# Minibinder design review: a Thermoplasmata barstar-domain protein

The target is a barstar (barnase inhibitor) domain-containing protein from Thermoplasmata.

Target sequence: MERIPLVYISEGMIVDDEGRVIEDWKKRMGRFGEIYIIDIDGVERNEPNLDLYQRIYRKKWIDSFPRCFEDVMDLVISGADKVVIRRSFDGMDRVFREVDVELYLSISDETEIGMHNWSGYILFIEDKSLKIPEDLDNIYIVARHKDFIDLDMLDDRVKGIIYPLWEMEP

Starting binder: MKKHFLLSLLEYLINAPRVKYEYMVNFFEVYIEIYGKDLPKEATILYKVILEIGEKKGEDELIKKLKEIYESYKKANN

Co-folded model of the target and the binder:
């Protein structure tokens, strides 16, 4: 079971859930090799922090709400190792043909499970009531608080859990 | 939650020349997915306004209403 730290980016800075800059995020990362980034500037304004990604020397999951093929290409060129797609868009077929990066679908409900060969799936949870679709594998659980994750309810289809860097223990 | 994040979102929505009703709904649905229970009450109210006006009165009236809300919210936060 992988544990992956979650951070936000807002106004070009790595921040916690209250928007406070995490100045020592590198020290807090310690031995964690991967980081999951929700880029609020991308989500809200389609202005992902492409230059900042290049300066984060870890494997990066970028969750920035890309809306078109060009948005995905920008992320890949800027060093995203794994790209999270929240909503399919016209041109998704082209992404799968032309982009050589892991693509994860963030599931909002089961009707959005696409016809594409996704690398895996992201499931956001807000409490310990977890429902994993039976036909899916390679699932990563994202929680805004560690306490939403019930380890006893996870099965081997869940490959990792993603929760805030400031709630991680070495 | 950042100070004035709703103000920034409203400013984007009312000034984006190609933002359509469907995109506004998608923005808010993703926004709700990210923030969950931490979402401010004002954001929930705004989402309901967008759904109601966009469905019943169309995009032009929605944009007009969003501008009114933006100006009112901007005054309240000055």
């Amino acid at each position: 079971m992988e544990r992956i730290p979650l951070v936000y980016i807002s106004e070009g800075m790595i921040v916690d859930d209250e928007g406070r800059v995490i100045e020592d995020w590198k020290k807090r990362m310690g031995r964690f090799g991967e980081i999951y980034i929700i880029d609020i500037d991308g989500v809200e304004r389609n202005e992902p922090n492409l230059d900042l990604y290049q300066r984060i020397y870890r494997k990066k999951w970028i969750d920035s709400f890309p809306r078109c093929f060009e948005d995905v290409m920008d992320l890949v060129i800027s060093g995203a190792d794994k790209v999270v797609i929240r909503r399919s868009f016209d041109g998704m077929d082209r992404v799968f043909r032309e982009v050589d990066v892991e693509l994860y679908l963030s599931i909002s409900d089961e009707t959005e499970i696409g016809m594409h060969n996704w690398s895996g799936y992201i499931l956001f949870i807000e409490d310990k009531s977890l429902k994993i679709p039976e036909d899916l594998d390679n699932i990563y659980i994202v929680a805004r608080h560690k306490d939403f994750i019930d380890l006893d309810m996870l099965d081997d289809r869940v490959k990792g859990i993603i929760y805030p860097l400031w709630e991680m223990e070495p | 939650m950042k100070k004035h994040f709703l103000l920034s979102l409203l400013e984007y929505l009312i000034n984006a020349p190609r933002v359509k009703y469907e995109y506004m709904v998608n923005f808010f649905e993703v926004y709700i997915e990210i923030y969950g229970k931490d979402l401010p009450k004002e954001a929930t109210i705004l989402y309901k306004v967008i759904l109601e006006i966009g469905e019943k009165k169309g995009e032009d009236e929605l944009i007009k209403k969003l501008k009114e809300i933006y100006e009112s919210y901007k005054k309240a936060n000055n």

Every structure and effect here is predicted; none comes from measurement.

## Binder helix 1

On this prediction, L9->I would make binding no different. The starting binder has no reliable placement on the target, and I9, in helix 1, finds no lasting contact. The start remains the working design.

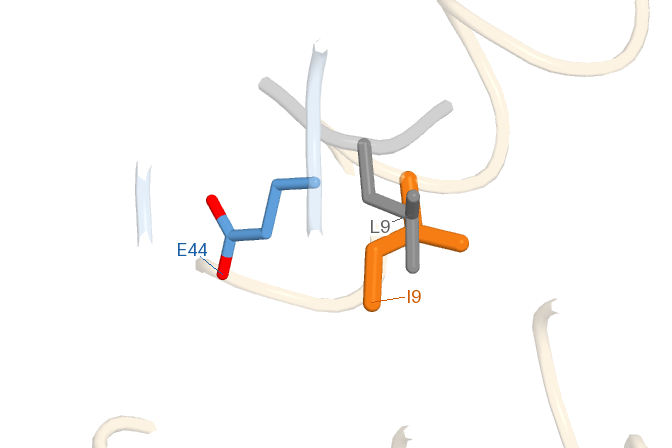
L9->I with target E44, showing the old side chain in gray, the new one in orange and the target in blue. In every panel, a dashed line is a polar contact in that particular model; a bond that most other predictions lack is treated as absent in the text.

In the F5->R/L9->I candidate, the modelled interaction is strengthened. The binder now settles into place: R5, on helix 1, forms salt bridges with target E11 and E44 and a hydrogen bond to S10, despite the nearby positive R45. I9 rests against target E44. Since L9->I does nothing alone, the new charge probably drives the gain. Both mutations enter the working design.

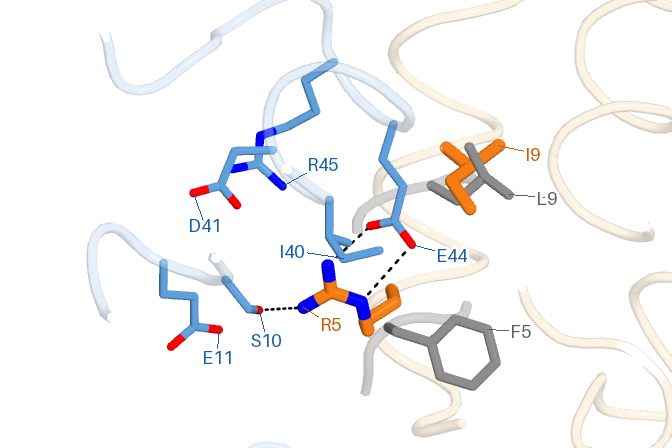
F5->R/L9->I with target S10, E11, E44 and R45.

## Helix 2 and positions on helix 1

E33->I appears to impair predicted binding. Binder E33, on helix 2, pairs with target R86 and R87. Isoleucine cannot answer their charge, and the placement becomes unreliable, suggesting that these salt bridges help locate the helix. E33 stays.

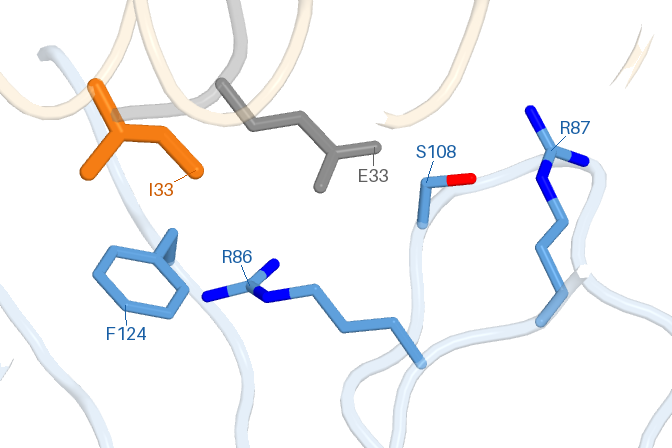
E33->I with target R86, R87 and F124.

For R5->K/Y23->D, the computed verdict is inconsequential. K5 keeps the salt bridge to target E44 but not the bonds to S10 and E11. On helix 2, D23 gives up the tyrosine's hydrogen bond and packing with target R67. Those lost contacts seem dispensable here, but the working design is unchanged.

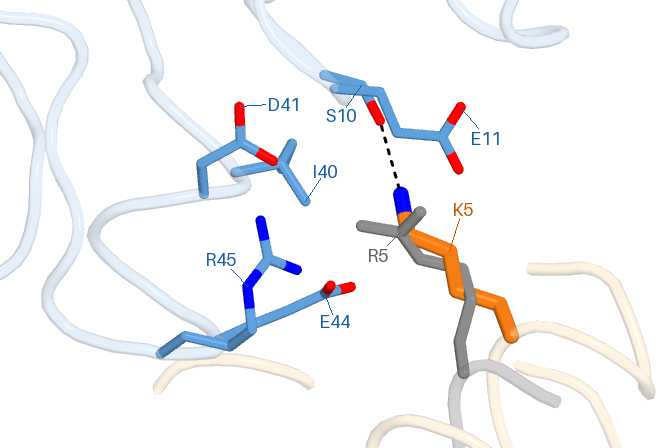
R5->K with target S10, E11 and E44.

On this prediction, A16->S/Y35->K would weaken binding. Binder A16 is a loop residue with no persistent contact, and Y35, on helix 2, only grazes target I40, E44 and R144. The candidate has no dependable placement and is dropped; such sparse contacts do not explain why.

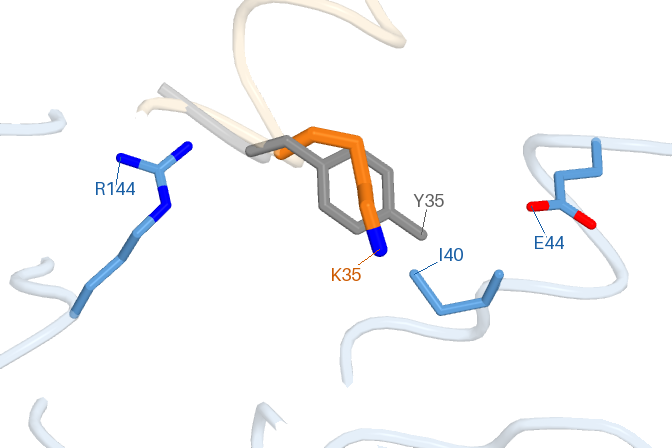
Y35->K with target I40, E44 and R144.

With F27->I, the modelled interaction is greatly strengthened. On helix 2, F27 lies against target E44 and F65, whereas I27 keeps only E44. Binder N26 moves from target R87 to F65, K2 reaches target E18 and S8 bonds to target R45, while binder V30 and I34 each lose some packing. The smaller side chain may let the helices seat more comfortably. The working design takes I27.

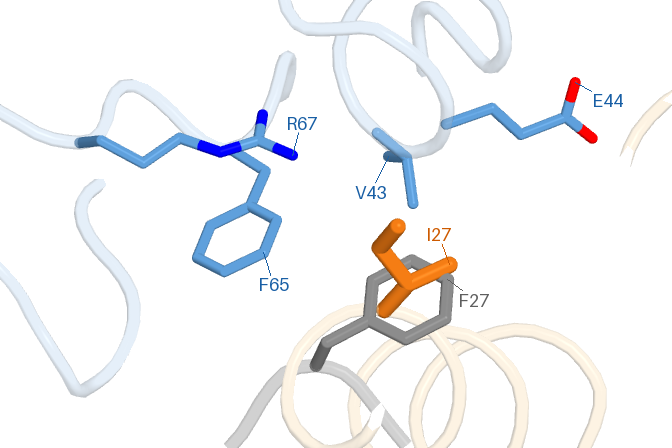
F27->I with target V43, E44, F65 and R67.

## The helices and flanking loops

Y23->G/D38->N appears to impair binding in the model. G23 loses the hydrogen bond to target R67, and glycine may loosen helix 2. In the following loop, D38 has a salt bridge to target R144 and a hydrogen bond to H145, while neutral N38 merely brushes both. Either loss could matter, and neither mutation is kept.

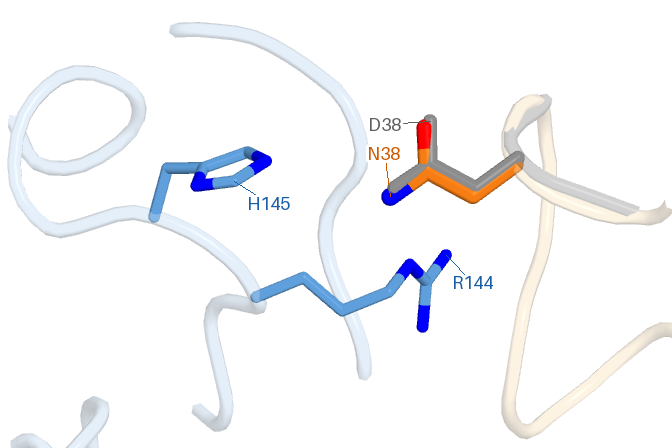
D38->N with target R144 and H145.

The computed verdict on Y23->W/I27->F is strongly detrimental. W23 trades the hydrogen bond to target R67 for packing against F65, R67 and F89. F27 regains target F65, and the surrounding contacts revert to their earlier arrangement. Undoing F27->I plausibly accounts for much of the loss, though tryptophan may contribute. The candidate is set aside.

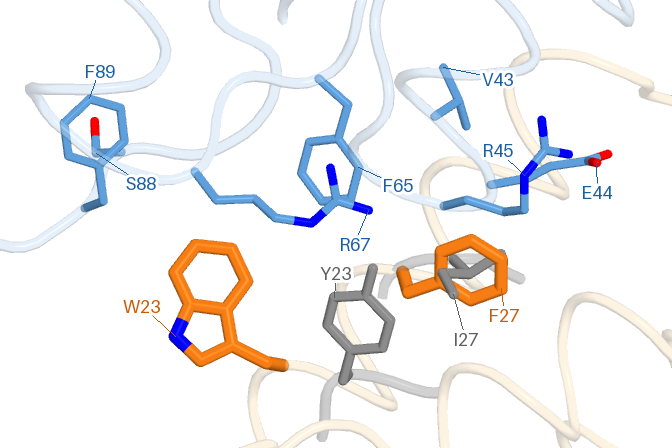
Y23->W/I27->F with target E44, F65, R67 and F89.

On this prediction, R5->N/N26->G would make binding weaker. Short, neutral N5 loses the salt bridges to target E11 and E44. G26 loses the asparagine's hydrogen bond to target S88 and most of its contact with F65. Set beside the tolerated lysine, this suggests that position 5 needs positive charge, although glycine in helix 2 may share the blame. R5 and N26 stay.

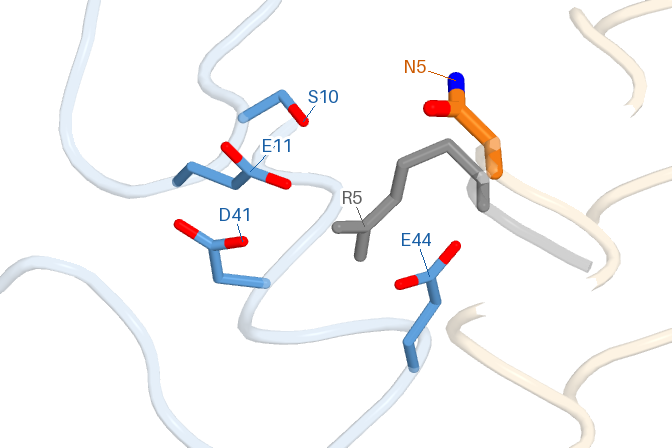
R5->N with target S10, E11 and E44.

In the K2->W/Y12->R candidate, the modelled interaction is greatly weakened. Near the binder's N-terminus, W2 loses the lysine's contact with target E18. On helix 1, Y12 lies against target R45; R12 does too and bonds to its backbone, but brings two positive charges together. Repulsion is a plausible cause, though not an isolated one. Both mutations are dropped.

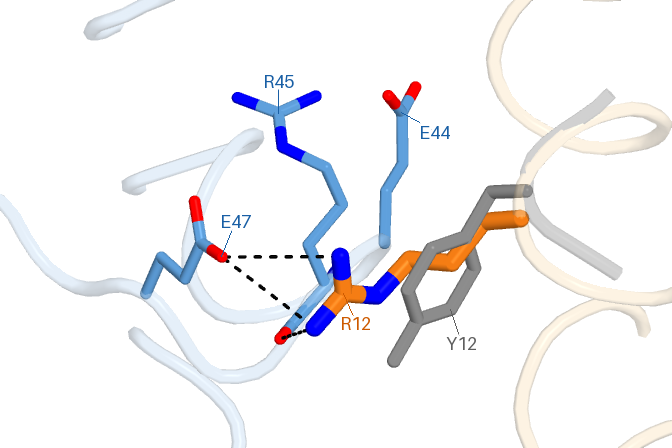
Y12->R with target E44, R45 and E47.

N26->D appears to have no effect on predicted binding. D26 still rests on target F65 but loses the hydrogen bond to S88, which therefore seems to contribute little. The working design keeps N26.

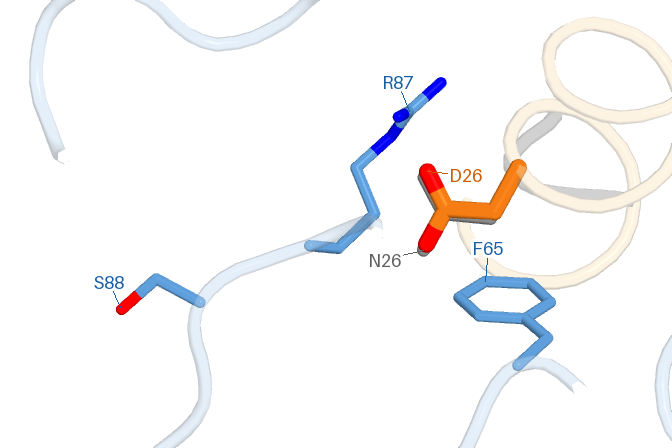
N26->D with target F65, R87 and S88.

For E33->I/D38->V, the computed verdict is strongly detrimental. I33 exchanges the salt bridge to target R86 for contact with F124, and V38 loses hold of target R144 and H145. Hydrophobic side chains seem poor substitutes for acids facing these arginines, consistent with E33->I alone. Neither is carried forward.

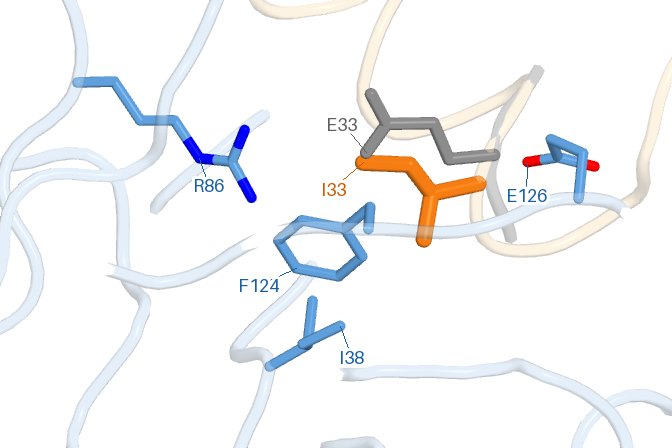
E33->I with target R86 and F124, the old binder overlaid on the new pose.

On this prediction, I9->M/D38->F would make binding much weaker. M9 lies against target E44 just as I9 does. F38 rests on target R144 and F148 but forfeits the salt bridge and the hydrogen bond to H145. The missing acid is the likelier cause, though methionine is not tested separately. I9 and D38 stay.

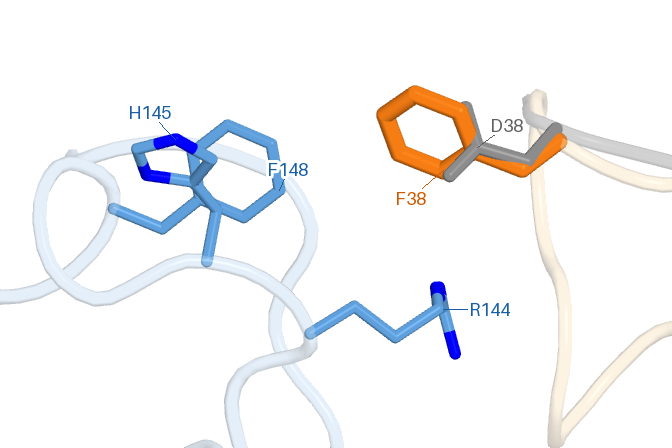
D38->F with target R144, H145 and F148.

## Around the middle of helix 2

With L6->F/Y31->L, the modelled interaction is strengthened. Position 6, on helix 1, has no consistent target contact before or after. On helix 2, L31 keeps the tyrosine's packing against target V43 and E44 without its hydrogen bond to E44. Binder H4, Y12 and N26 gain contact with target E11, E44 and R87 respectively, while the K2 and S8 contacts and N26's contact with F65 lapse. Leucine may fit more easily, or F6 may adjust the binder's own packing. Both join the working design.

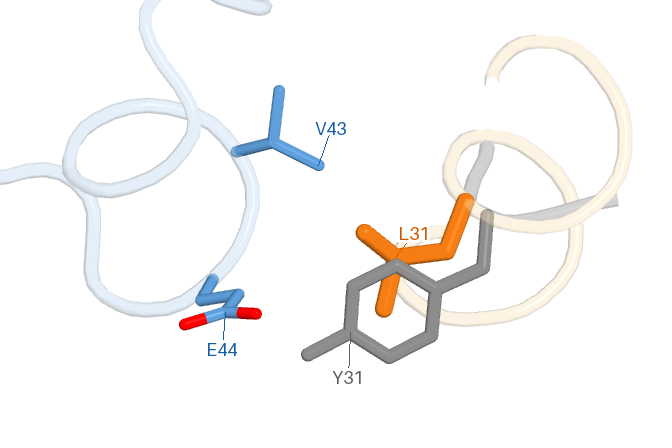
Y31->L with target V43 and E44.

I27->F/V30->R appears to impair predicted binding severely. Binder V30 sits among target V43, F65, R86 and R87, with I27 lightly touching the surface nearby. The candidate binds in a different pose, with F27 against target I77 and R30 against G79 and the backbone of V76. A long cation probably suits the original arginine-bordered site poorly, and F27 is already disfavored. The candidate is discarded.

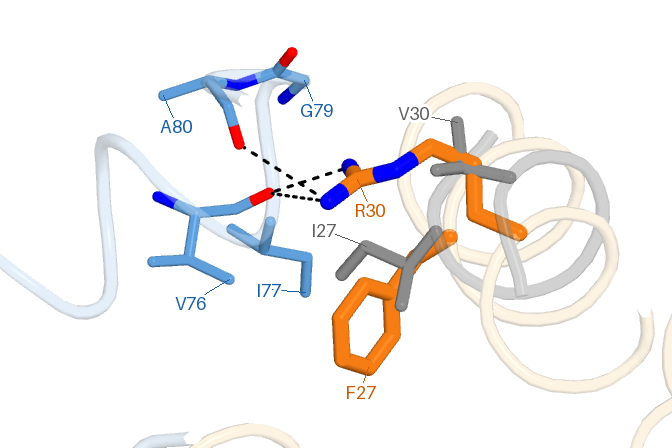
I27->F/V30->R with target V76, I77 and G79, the old binder overlaid on the new pose.

The computed verdict on E29->D/E33->A is strongly detrimental. On helix 2, D29 keeps the charge but apparently lacks the reach for E29's salt bridge to target R87. A33 touches target F124 instead of pairing with R86 and R87. Binder N26 and V30 also lose their packing on R87. Both glutamates stay.

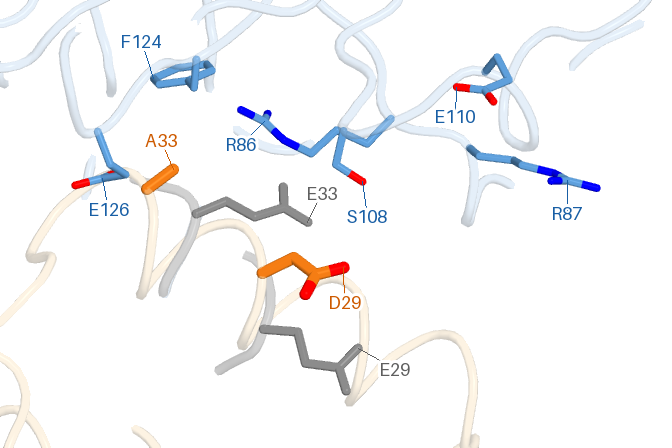
E29->D/E33->A with target R86, R87 and F124.

On this prediction, E33->K/K37->A would weaken binding. K33 lies against target F124 and loses the salt bridges to R86 and R87. Loop residue 37 only skims target R144 as either lysine or alanine, so the charge reversal is the more probable cause. Neither mutation is kept.

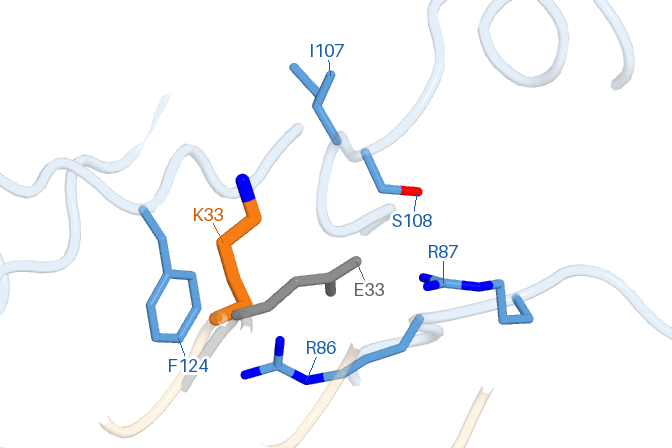
E33->K with target R86, R87 and F124.

## The whole interface

The best design carries F5->R/L6->F/L9->I/F27->I/Y31->L. It has a confidently modelled interface and is predicted to bind far better than the start.

Final binder: MKKHRFLSILEYLINAPRVKYEYMVNIFEVLIEIYGKDLPKEATILYKVILEIGEKKGEDELIKKLKEIYESYKKANN

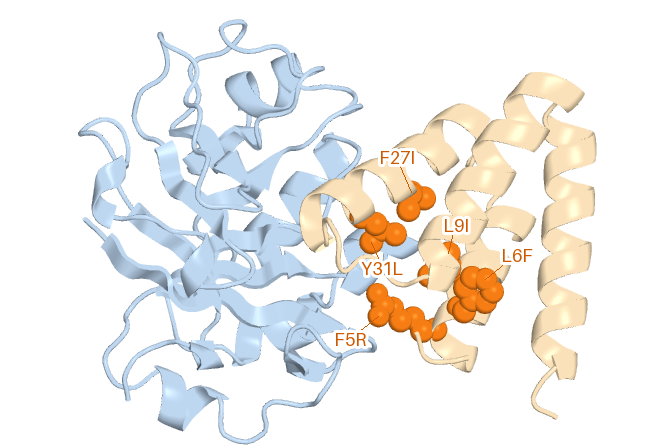
The final complex, with the target pale blue, the binder pale orange and side chains that differ from the start as orange spheres.

The predictions favor complementary charges around a compact hydrophobic center. Binder position 5 suits a cation facing target E44, either arginine or, apparently, lysine. Glutamates at 29 and 33 answer target R86 and R87, and D38 answers R144. Of these acids, only E33 is tested alone, but every candidate replacing any of them fares worse.

Between the charges, binder V30, L31 and I34 cover target V43 and its neighbors, while I9 and Y12 lie along target E44 and R45. Isoleucine is strongly favored over phenylalanine at 27, although it makes little contact in the final model. Binder H4 and Y35 add hydrogen bonds to target E11 and R144. Those from Y23 to target R67 and from N26 to S88 appear more negotiable.

The predictions argue against trading the acids for hydrophobic contact with target F124 or F148. With less certainty, since these mutations come in pairs, they also disfavor glycine in helix 2 and positive charge at binder positions 12, 30 or 33, beside the target's arginines.